# A minibinder at the surface of a geranylgeranyl transferase subunit

A loop tryptophan, with its broad indole ring, was the landmark of this site on the beta subunit of geranylgeranyl transferase type II from Planctomycetota. Isoleucines, tyrosines and charged residues made up much of the remaining surface offered to a 69-residue minibinder. All structures and outcomes described here were computed rather than measured, and remain plausible but untested predictions.

Target sequence: MLSYLAQLALRLAAAMAELPESLRDRHAAHLLAAQAADGGFAGREGDSDLYYTSFGLRSLSMLGQLYGEPAERAARFLRSRLDGRETVIDTLSLVYGAALLEMSAGIDVLADAPSDWRDTLVQRLERYRRPDGGYAKASEGRASSTYHSFLVLLCRELLDRPLPEPQRMVDFVVSQQSPEGGFREIRAGKRAGTNPTAAAIGVLRILDALDQNVRHSTIEFLVGMQTDEGGLRANTRIPIADLLSSMTGVLTLADLGGLDRIERDAARRYVLALEGPDGGFRAAAWDDAYDVEYTFYGLSCLALLTADTADAAG

Starting binder: MSKEFKKVKLSEKTKKEAAELYEELKKEVEGLTPSLFLKALFPRKKPFADIDEQLEEIKKEIEEEKKKE

Backbone model:
């Protein structure tokens, strides 16, 4: 059984293949030009890092362009970053980037790593665990996070190392439910959000713990996140859509069978309005810059809104 | 309404709601400009769970600027 992220990568690639070749070529050219000399990718400022590189690799993979020289250069970048992993996000970025290179280009980034490297990584992830079964953003001083709990589970799947005591993570995620129908990021949080809701549903689906009451209440919450501009907002306090919330909300609605409950054409128009003339996507209507992270969200969201996963009902 | 809001291609309803949120948040965050507010509305460089984390980062930026004085 393929991991959640591997299945998602294949799904997005299949959906992207249904989009016009000119659109795919425009974004592929944008991404290939953005690859730094060291083979990695950077954000809007600063040097290449694991985080932005993972979005570059995910985008190229989705576009069928993660092979040949760009893939070899990316592999060299990942190999140069094998030590000093301190965060869950950096660990996931490394492991997922390596998995994408193997899937798409047949490159084994970690061929020369110590034989116990998977066990070493999962042991480091356990430093983030809390007594309530969730995982925190930091090794000390922070409460369990719905989002970081999901990231740890994703890492474990990619590393082929089952999550210990998975029911405890289920219990943590269920405890994050909000009366408004979504999930909170932390227990002390005031409100549910689109992104922590997507993470919660991801956890519950991977661990086979999603019940129909949660499915229905989550669909209702996410439908309410669509704004009059067409995209989805981060939570009920924020009146403006953004592309991260739009992508994660659309993916989650599709996974729950609720995508036709939103104004789908409006969402698609919102995403298209954020496309750059030479490729890339902005984060929101007032954003005037492009980066590889939001380009991945834009491509993914557009593909999910356009392809046959919208189904005939759509 | 702020100059930055007027340039944004949003509905008039959404612009009004955003401006109202900004005025509300100005009461919570000393020194919050429209530019910093708009910056807080989407994550950059690692996603965050909610606006409260974004506002804490902005408060740190404002305090760092004050230390340069």
């Amino acid at each position: 059984m393929l991991s959640y992220l591997a299945q998602l990568a294949l799904r997005l690639a299949a959906a992207m293949a249904e989009l016009p070749e000119s659109l795919r070529d425009r974004h592929a050219a944008h991404l290939l030009a953005a690859q730094a000399a060291d083979g990695g990718f950077a954000g809007r400022e600063g040097d290449s890092d694991l985080y932005y590189t993972s979005f570059g690799l995910r985008s190229l993979s989705m576009l069928g362009q993660l092979y040949g020289e760009p893939a070899e250069r990316a592999a060299r970048f990942l190999r140069s970053r094998l030590d000093g992993r301190e965060t869950v996000i950096d660990t996931l970025s490394l492991v997922y980037g390596a998995a994408l290179l193997e899937m798409s280009a047949g490159i084994d980034v970690l061929a020369d790593a110590p034989s116990d490297w998977r066990d070493t990584l999962v042991q480091r992830l356990e430093r983030y665990r809390r007594p309530d079964g969730g995982y925190a953003k930091a090794s000390e001083g922070r409460a369990s996070s719905t989002y970081h709990s999901f990231l740890v589970l994703l890492c474990r799947e990619l590393l082929d190392r089952p999550l210990p005591e998975p029911q405890r993570m289920v219990d943590f995620v269920v405890s994050q439910q909000s009366p408004e129908g979504g999930f909170r990021e932390i227990r002390a949080g005031k409100r549910a959000g689109t992104n922590p809701t997507a993470a919660a549903i991801g956890v519950l689906r991977i661990l086979d713990a999603l019940d129909q009451n949660v499915r229905h209440s989550t669909i209702e919450f996410l439908v309410g996140m669509q704004t009059d501009e067409g995209g989805l907002r981060a939570n009920t306090r924020i009146p403006i859509a953004d592309l991260l919330s739009s992508m994660t909300g659309v993916l989650t609605l599709a996974d729950l069978g609720g995508l036709d409950r939103i104004e789908r054409d409006a969402a698609r128009r919102y995403v298209l309005a954020l496309e750059g003339p030479d490729g890339g996507f902005r984060a929101a209507a007032w954003d005037d810059a492009y980066d590889v992270e939001y380009t991945f969200y834009g491509l993914s969201c557009l593909a999910l809104l356009t392809a046959d996963t919208a189904d005939a009902a759509g | 309404m702020s100059k930055e809001f007027k340039k944004v291609k949003l509905s008039e309803k959404t612009k009004k709601e955003a401006a109202e949120l900004y005025e509300e948040l100005k009461k919570e965050v000393e020194g919050l400009t429209p530019s910093l507010f708009l910056k807080a509305l989407f994550p950059r460089k690692k996603p965050f769970a909610d606006i409260d984390e974004q506002l804490e980062e902005i408060k740190k930026e404002i305090e760092e600027e004050k230390k340069k004085e």

Each candidate was made from the running best and compared with it. Target residues are labelled as such, and all others belong to the binder.

## 1. P43→N

In a binder loop, P43 rested against target L244 and made a backbone hydrogen bond to target Y294. With asparagine there, the candidate was predicted to bind more weakly and was dropped. It could not be placed reliably, perhaps because proline's ring had held the loop in shape.

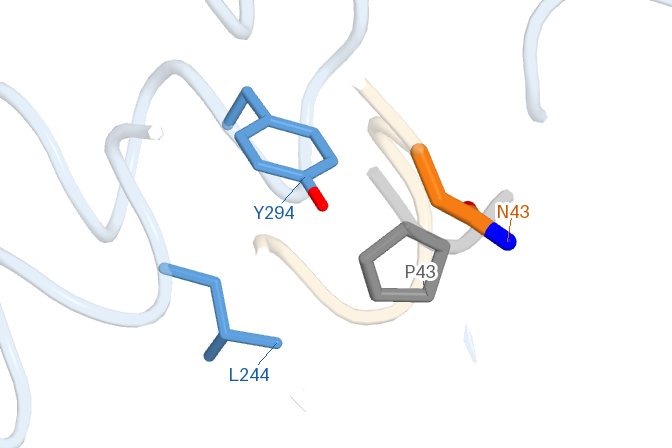
P43→N laid onto the earlier pose, with the old side chain gray, the new one orange, and target L244 and Y294 blue. In every panel, a dashed line is a polar contact in that particular model; the text follows the consensus of the predictions, so the two can differ.

## 2. F48→Q and I51→F

Loop residue F48 grazed target N195, while I51, in helix 4, lay against target I238. The pair came out ahead in the prediction and became the running best.

Q48 hydrogen-bonded to target Y147, N195 and Y297 and packed against target Y147 and L244. F51 stayed on target I238. Either the amide's polar partners or the ring's broader nonpolar face could have supplied the gain.

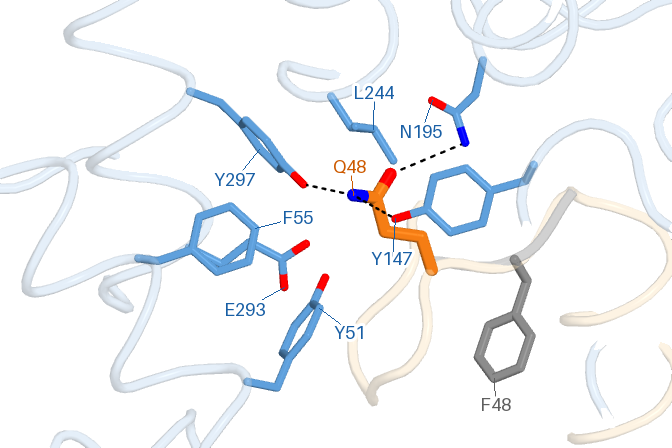
F48→Q among target residues including Y147, N195, L244 and Y297.

## 3. K46→Y

The loop lysine formed salt bridges with target D49 and D90 and leaned on target Y51. Predicted binding was essentially unchanged with tyrosine, and K46 stayed. Y46 met target Y51 and I89, with a backbone hydrogen bond to the former, while K45 took over the bridge to target D49. These contacts may have offset the lost charge.

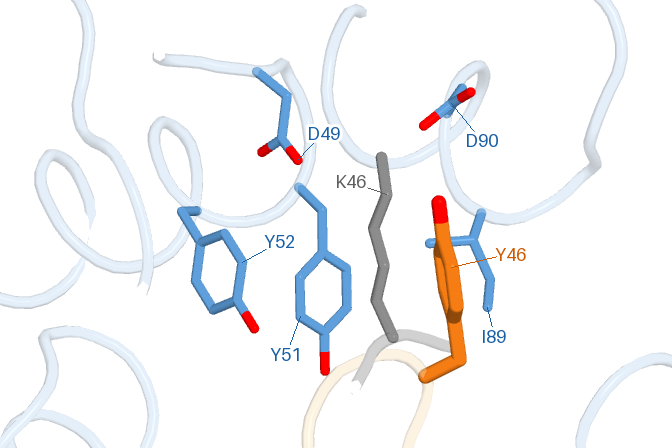
K46→Y beside target D49, Y51, Y52, I89 and D90.

## 4. E17→Y and E28→H

Both glutamates sat in helix 2, where E17 touched target P239 and E28 paired with target R237. Predicted binding was sharply reduced, and neither edit was kept. No dependable pose emerged. Loss of the salt bridge or added bulk at position 17 might have been responsible.

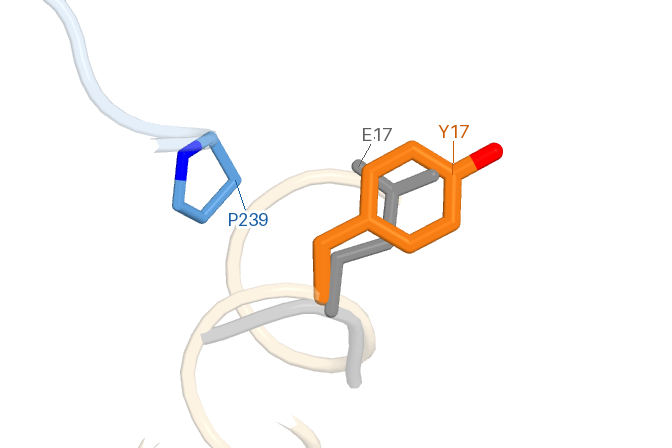
E17→Y next to target P239.

## 5. A18→S and E28→W

In the same helix, A18 nestled against target I240, and E28 bridged to target R237. This candidate fell far behind in the prediction and was discarded. Its placement was uncertain, but a hydroxyl would plausibly suit the isoleucine poorly, and tryptophan could not replace the negative charge.

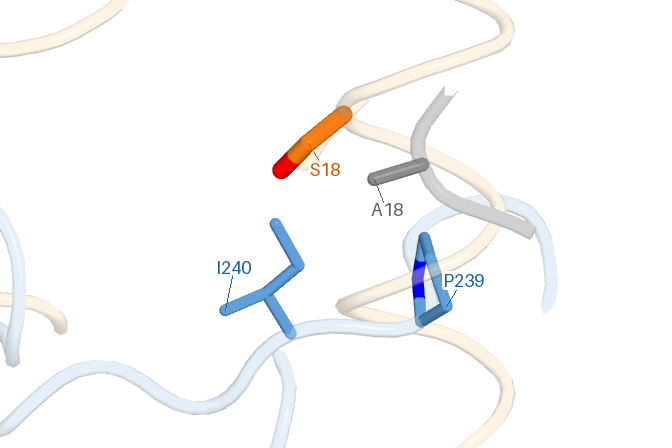
A18→S laid onto the earlier pose, near target P239 and I240.

## 6. S11→K and F51→M

Loop residue S11 hydrogen-bonded to target D228, and F51 covered target I238. The edited binder was predicted to bind more weakly, so the running best stood.

K11 bonded to the backbone of target D228, and M51 still reached target I238, while D52 replaced E28 as a partner of target R237. A short hydroxyl or a rigid ring may have fitted better than these flexible chains, though the contacts did not settle it.

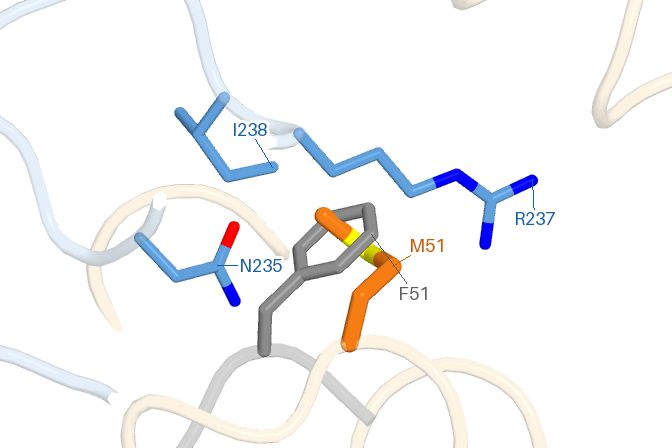
F51→M with target N235, R237 and I238.

## 7. L38→M and P43→D

L38, in helix 3, met target W286 through packing and a backbone hydrogen bond, and P43 engaged target L244 and Y294. Predicted binding was reduced, and the edits were left behind.

The pose shifted, and neither new residue held a steady contact. A carboxylate probably suited the surface of target L244 poorly, consistent with the asparagine result, although M38 may have contributed.

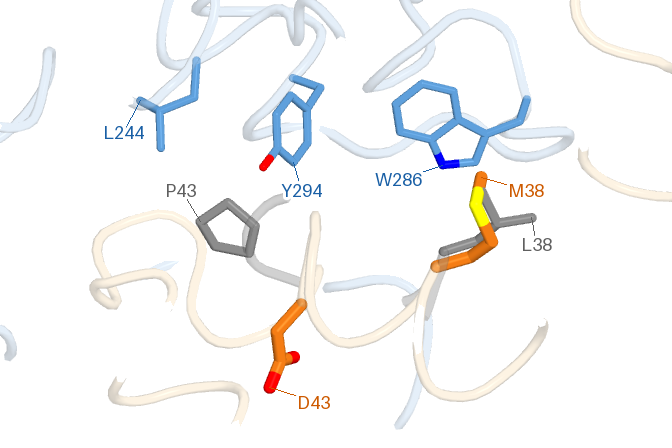
P43→D and L38→M with target L244, W286 and Y294.

## 8. L41→T and Q48→F

In helix 3, L41 touched target I238 and W286, while Q48 held its hydrogen bonds to target Y147, N195 and Y297. The candidate was predicted to bind more tightly, and both edits were carried forward.

In a shifted pose, T41 lay against target I238 and I240. The restored F48 met target Y147 and E185 and made a backbone hydrogen bond to target K137. Elsewhere, K9 and L10 gained contacts with target W286. The smaller threonine may have let the binder settle differently, but neither edit was tested alone.

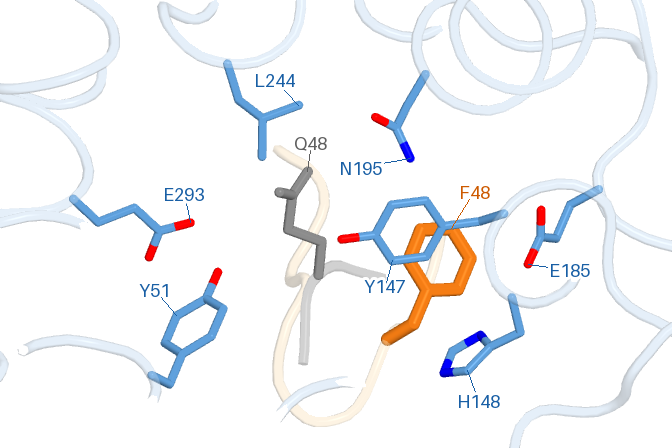
Q48→F among target residues including Y147, H148, E185 and N195.

## 9. S11→H and E28→W

S11 still bonded to target D228, whereas E28 now only brushed target R237. A large loss in predicted binding ruled this candidate out, and no trustworthy pose was found. Histidine may have been too bulky for serine's place, although E28→W had also featured in an earlier steep decline.

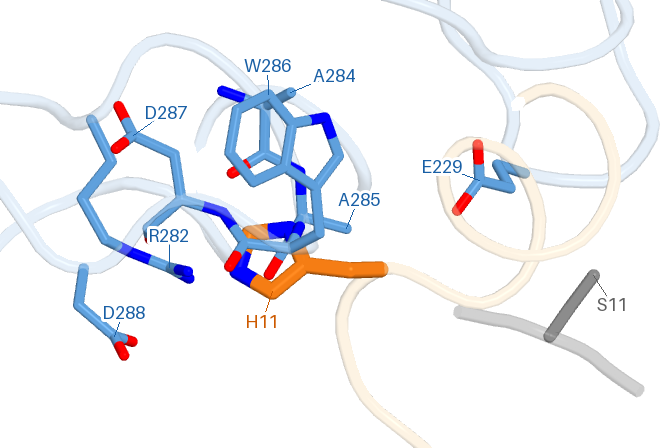
S11→H laid onto the earlier pose, with target residues including E229, R282 and W286.

## 10. K9→P

Loop residue K9 shared a backbone-to-backbone hydrogen bond with target W286 and a salt bridge with target D288. Proline came out about level in the prediction and was not adopted. Lacking both an amide hydrogen and a charge, it lost those bonds and rested on target A285. New packing by V8, L10 and L21 may have compensated.

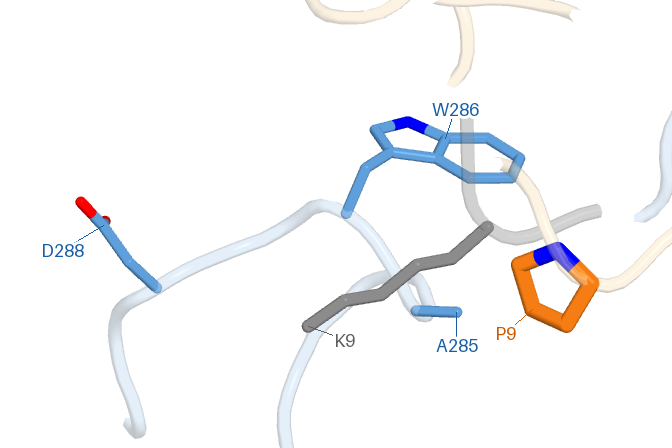
K9→P beside target A285, W286 and D288.

## 11. K9→P and F48→G

The same proline edit was joined by removal of the F48 ring, which had lain against target Y147 and E185. Predicted binding hardly moved, and the running best remained. P9 again met target A285, while G48 scarcely reached target Y147 and N195. Since proline alone had been neutral, the ring apparently contributed little in that setting.

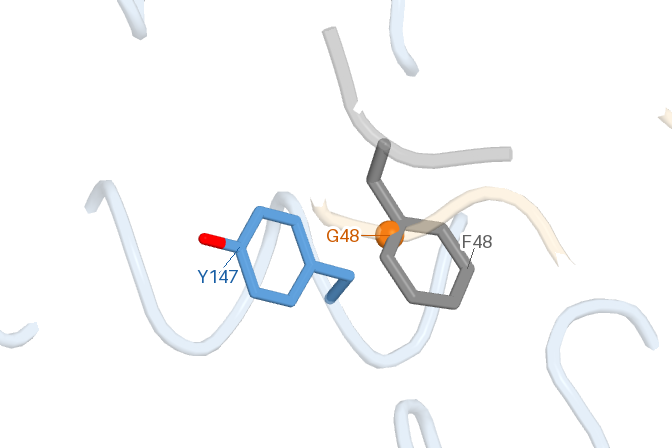
F48→G near target Y147, with the old binder laid onto the new pose.

## 12. E17→D and K45→M

E17 touched target P239, and loop residue K45 lay along target Y51, Y147 and L244. The prediction showed no clear difference, so neither edit was retained. D17 preserved its contact, but M45 merely skimmed target K137. The lysine's packing seemed dispensable, or was balanced by new contacts from V8, L21 and L38.

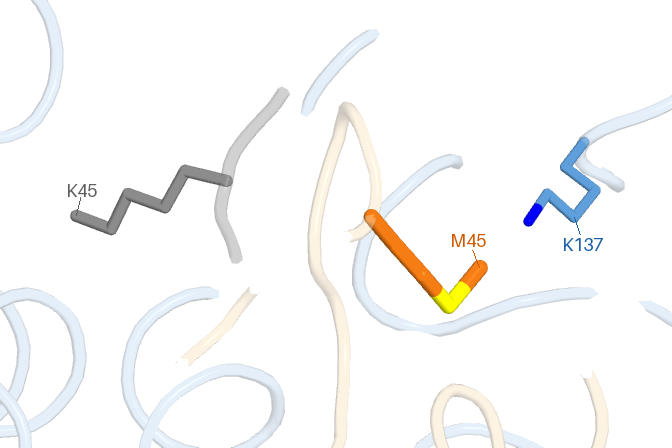
K45→M near target K137, with the old binder laid onto the new pose.

## 13. F42→W and D50→N

Of these loop residues, F42 sat among target D242, A283, W286 and Y294, while D50 had no stable partner. The candidate was predicted to bind much more weakly and was set aside.

W42 kept those neighbours and added target R44, A284 and D287, and N50 just reached target E185. K9 lost its bonds to target W286 and D288. The indole may have crowded the site, though the lost charge at position 50 could also have mattered.

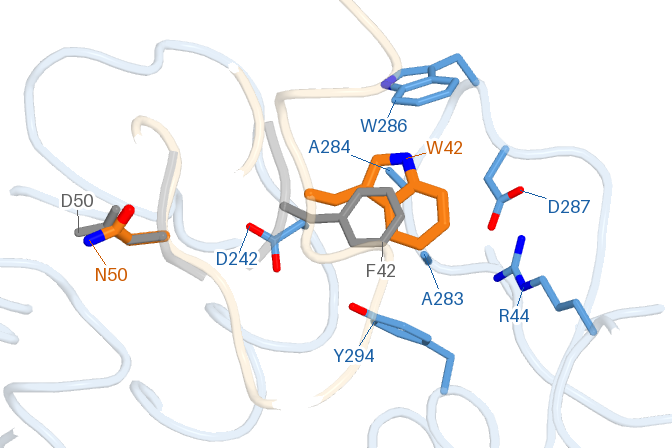
F42→W and D50→N with target residues including D242, A283, W286 and Y294.

## 14. F42→L

Leucine replaced the phenyl ring lying against target D242, A283, W286 and Y294. Predicted binding was greatly improved, making this the running best.

L42 kept all those partners except target Y294. Meanwhile, P43 gained packing against target D242, K46 against target I89, and F48 against target K137. A smaller nonpolar side chain probably let the loop seat more closely, which would also fit the tryptophan result.

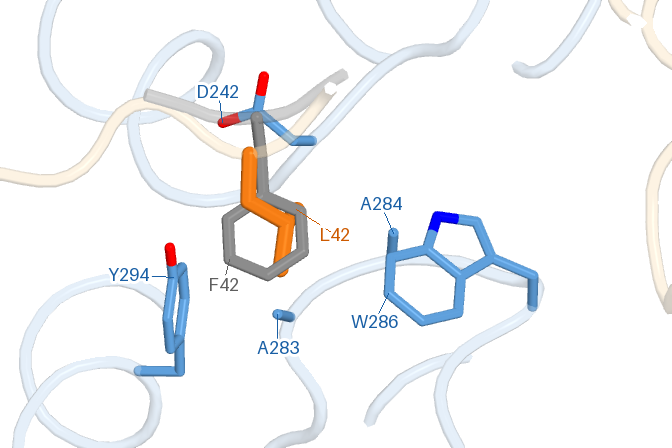
F42→L with target D242, A283, A284, W286 and Y294.

## The resulting design

Candidate 14 was the best overall and came out far ahead of the start in the prediction. It differed by L41→T, F42→L and I51→F.

Final binder: MSKEFKKVKLSEKTKKEAAELYEELKKEVEGLTPSLFLKATLPRKKPFADFDEQLEEIKKEIEEEKKKE

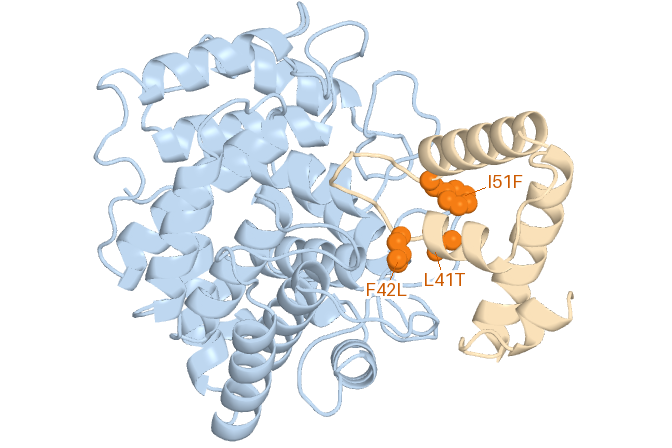
The final complex, with the target pale blue, the binder pale orange, and side chains that differ from the start as orange spheres.

## What the target wanted

The predictions favored compact nonpolar packing around target W286, supplied by L10, L38 and L42. Leucine at position 42 was the only gain traced to a single edit. Next to it, proline was preferred at position 43, against target L244. Target I238 and I240 were covered by small A18 and T41 and aromatic F51, though the evidence for each came from paired edits.

Around this core, the favored design offered the hydroxyl-bearing S11 and T14 to target D228, and acidic E24, D52 and E53 to target arginines. K46 paired with target D49 and D90, but tyrosine was tolerated there, and positions 9, 45 and 48 also accepted change.

The predictions argued against asparagine or aspartate at position 43. They also disfavored candidates with tryptophan at 42, larger residues at 11, serine at 18 or an aromatic ring at 28, although none of those edits was isolated. Fit appeared to matter more than the sheer extent of contact.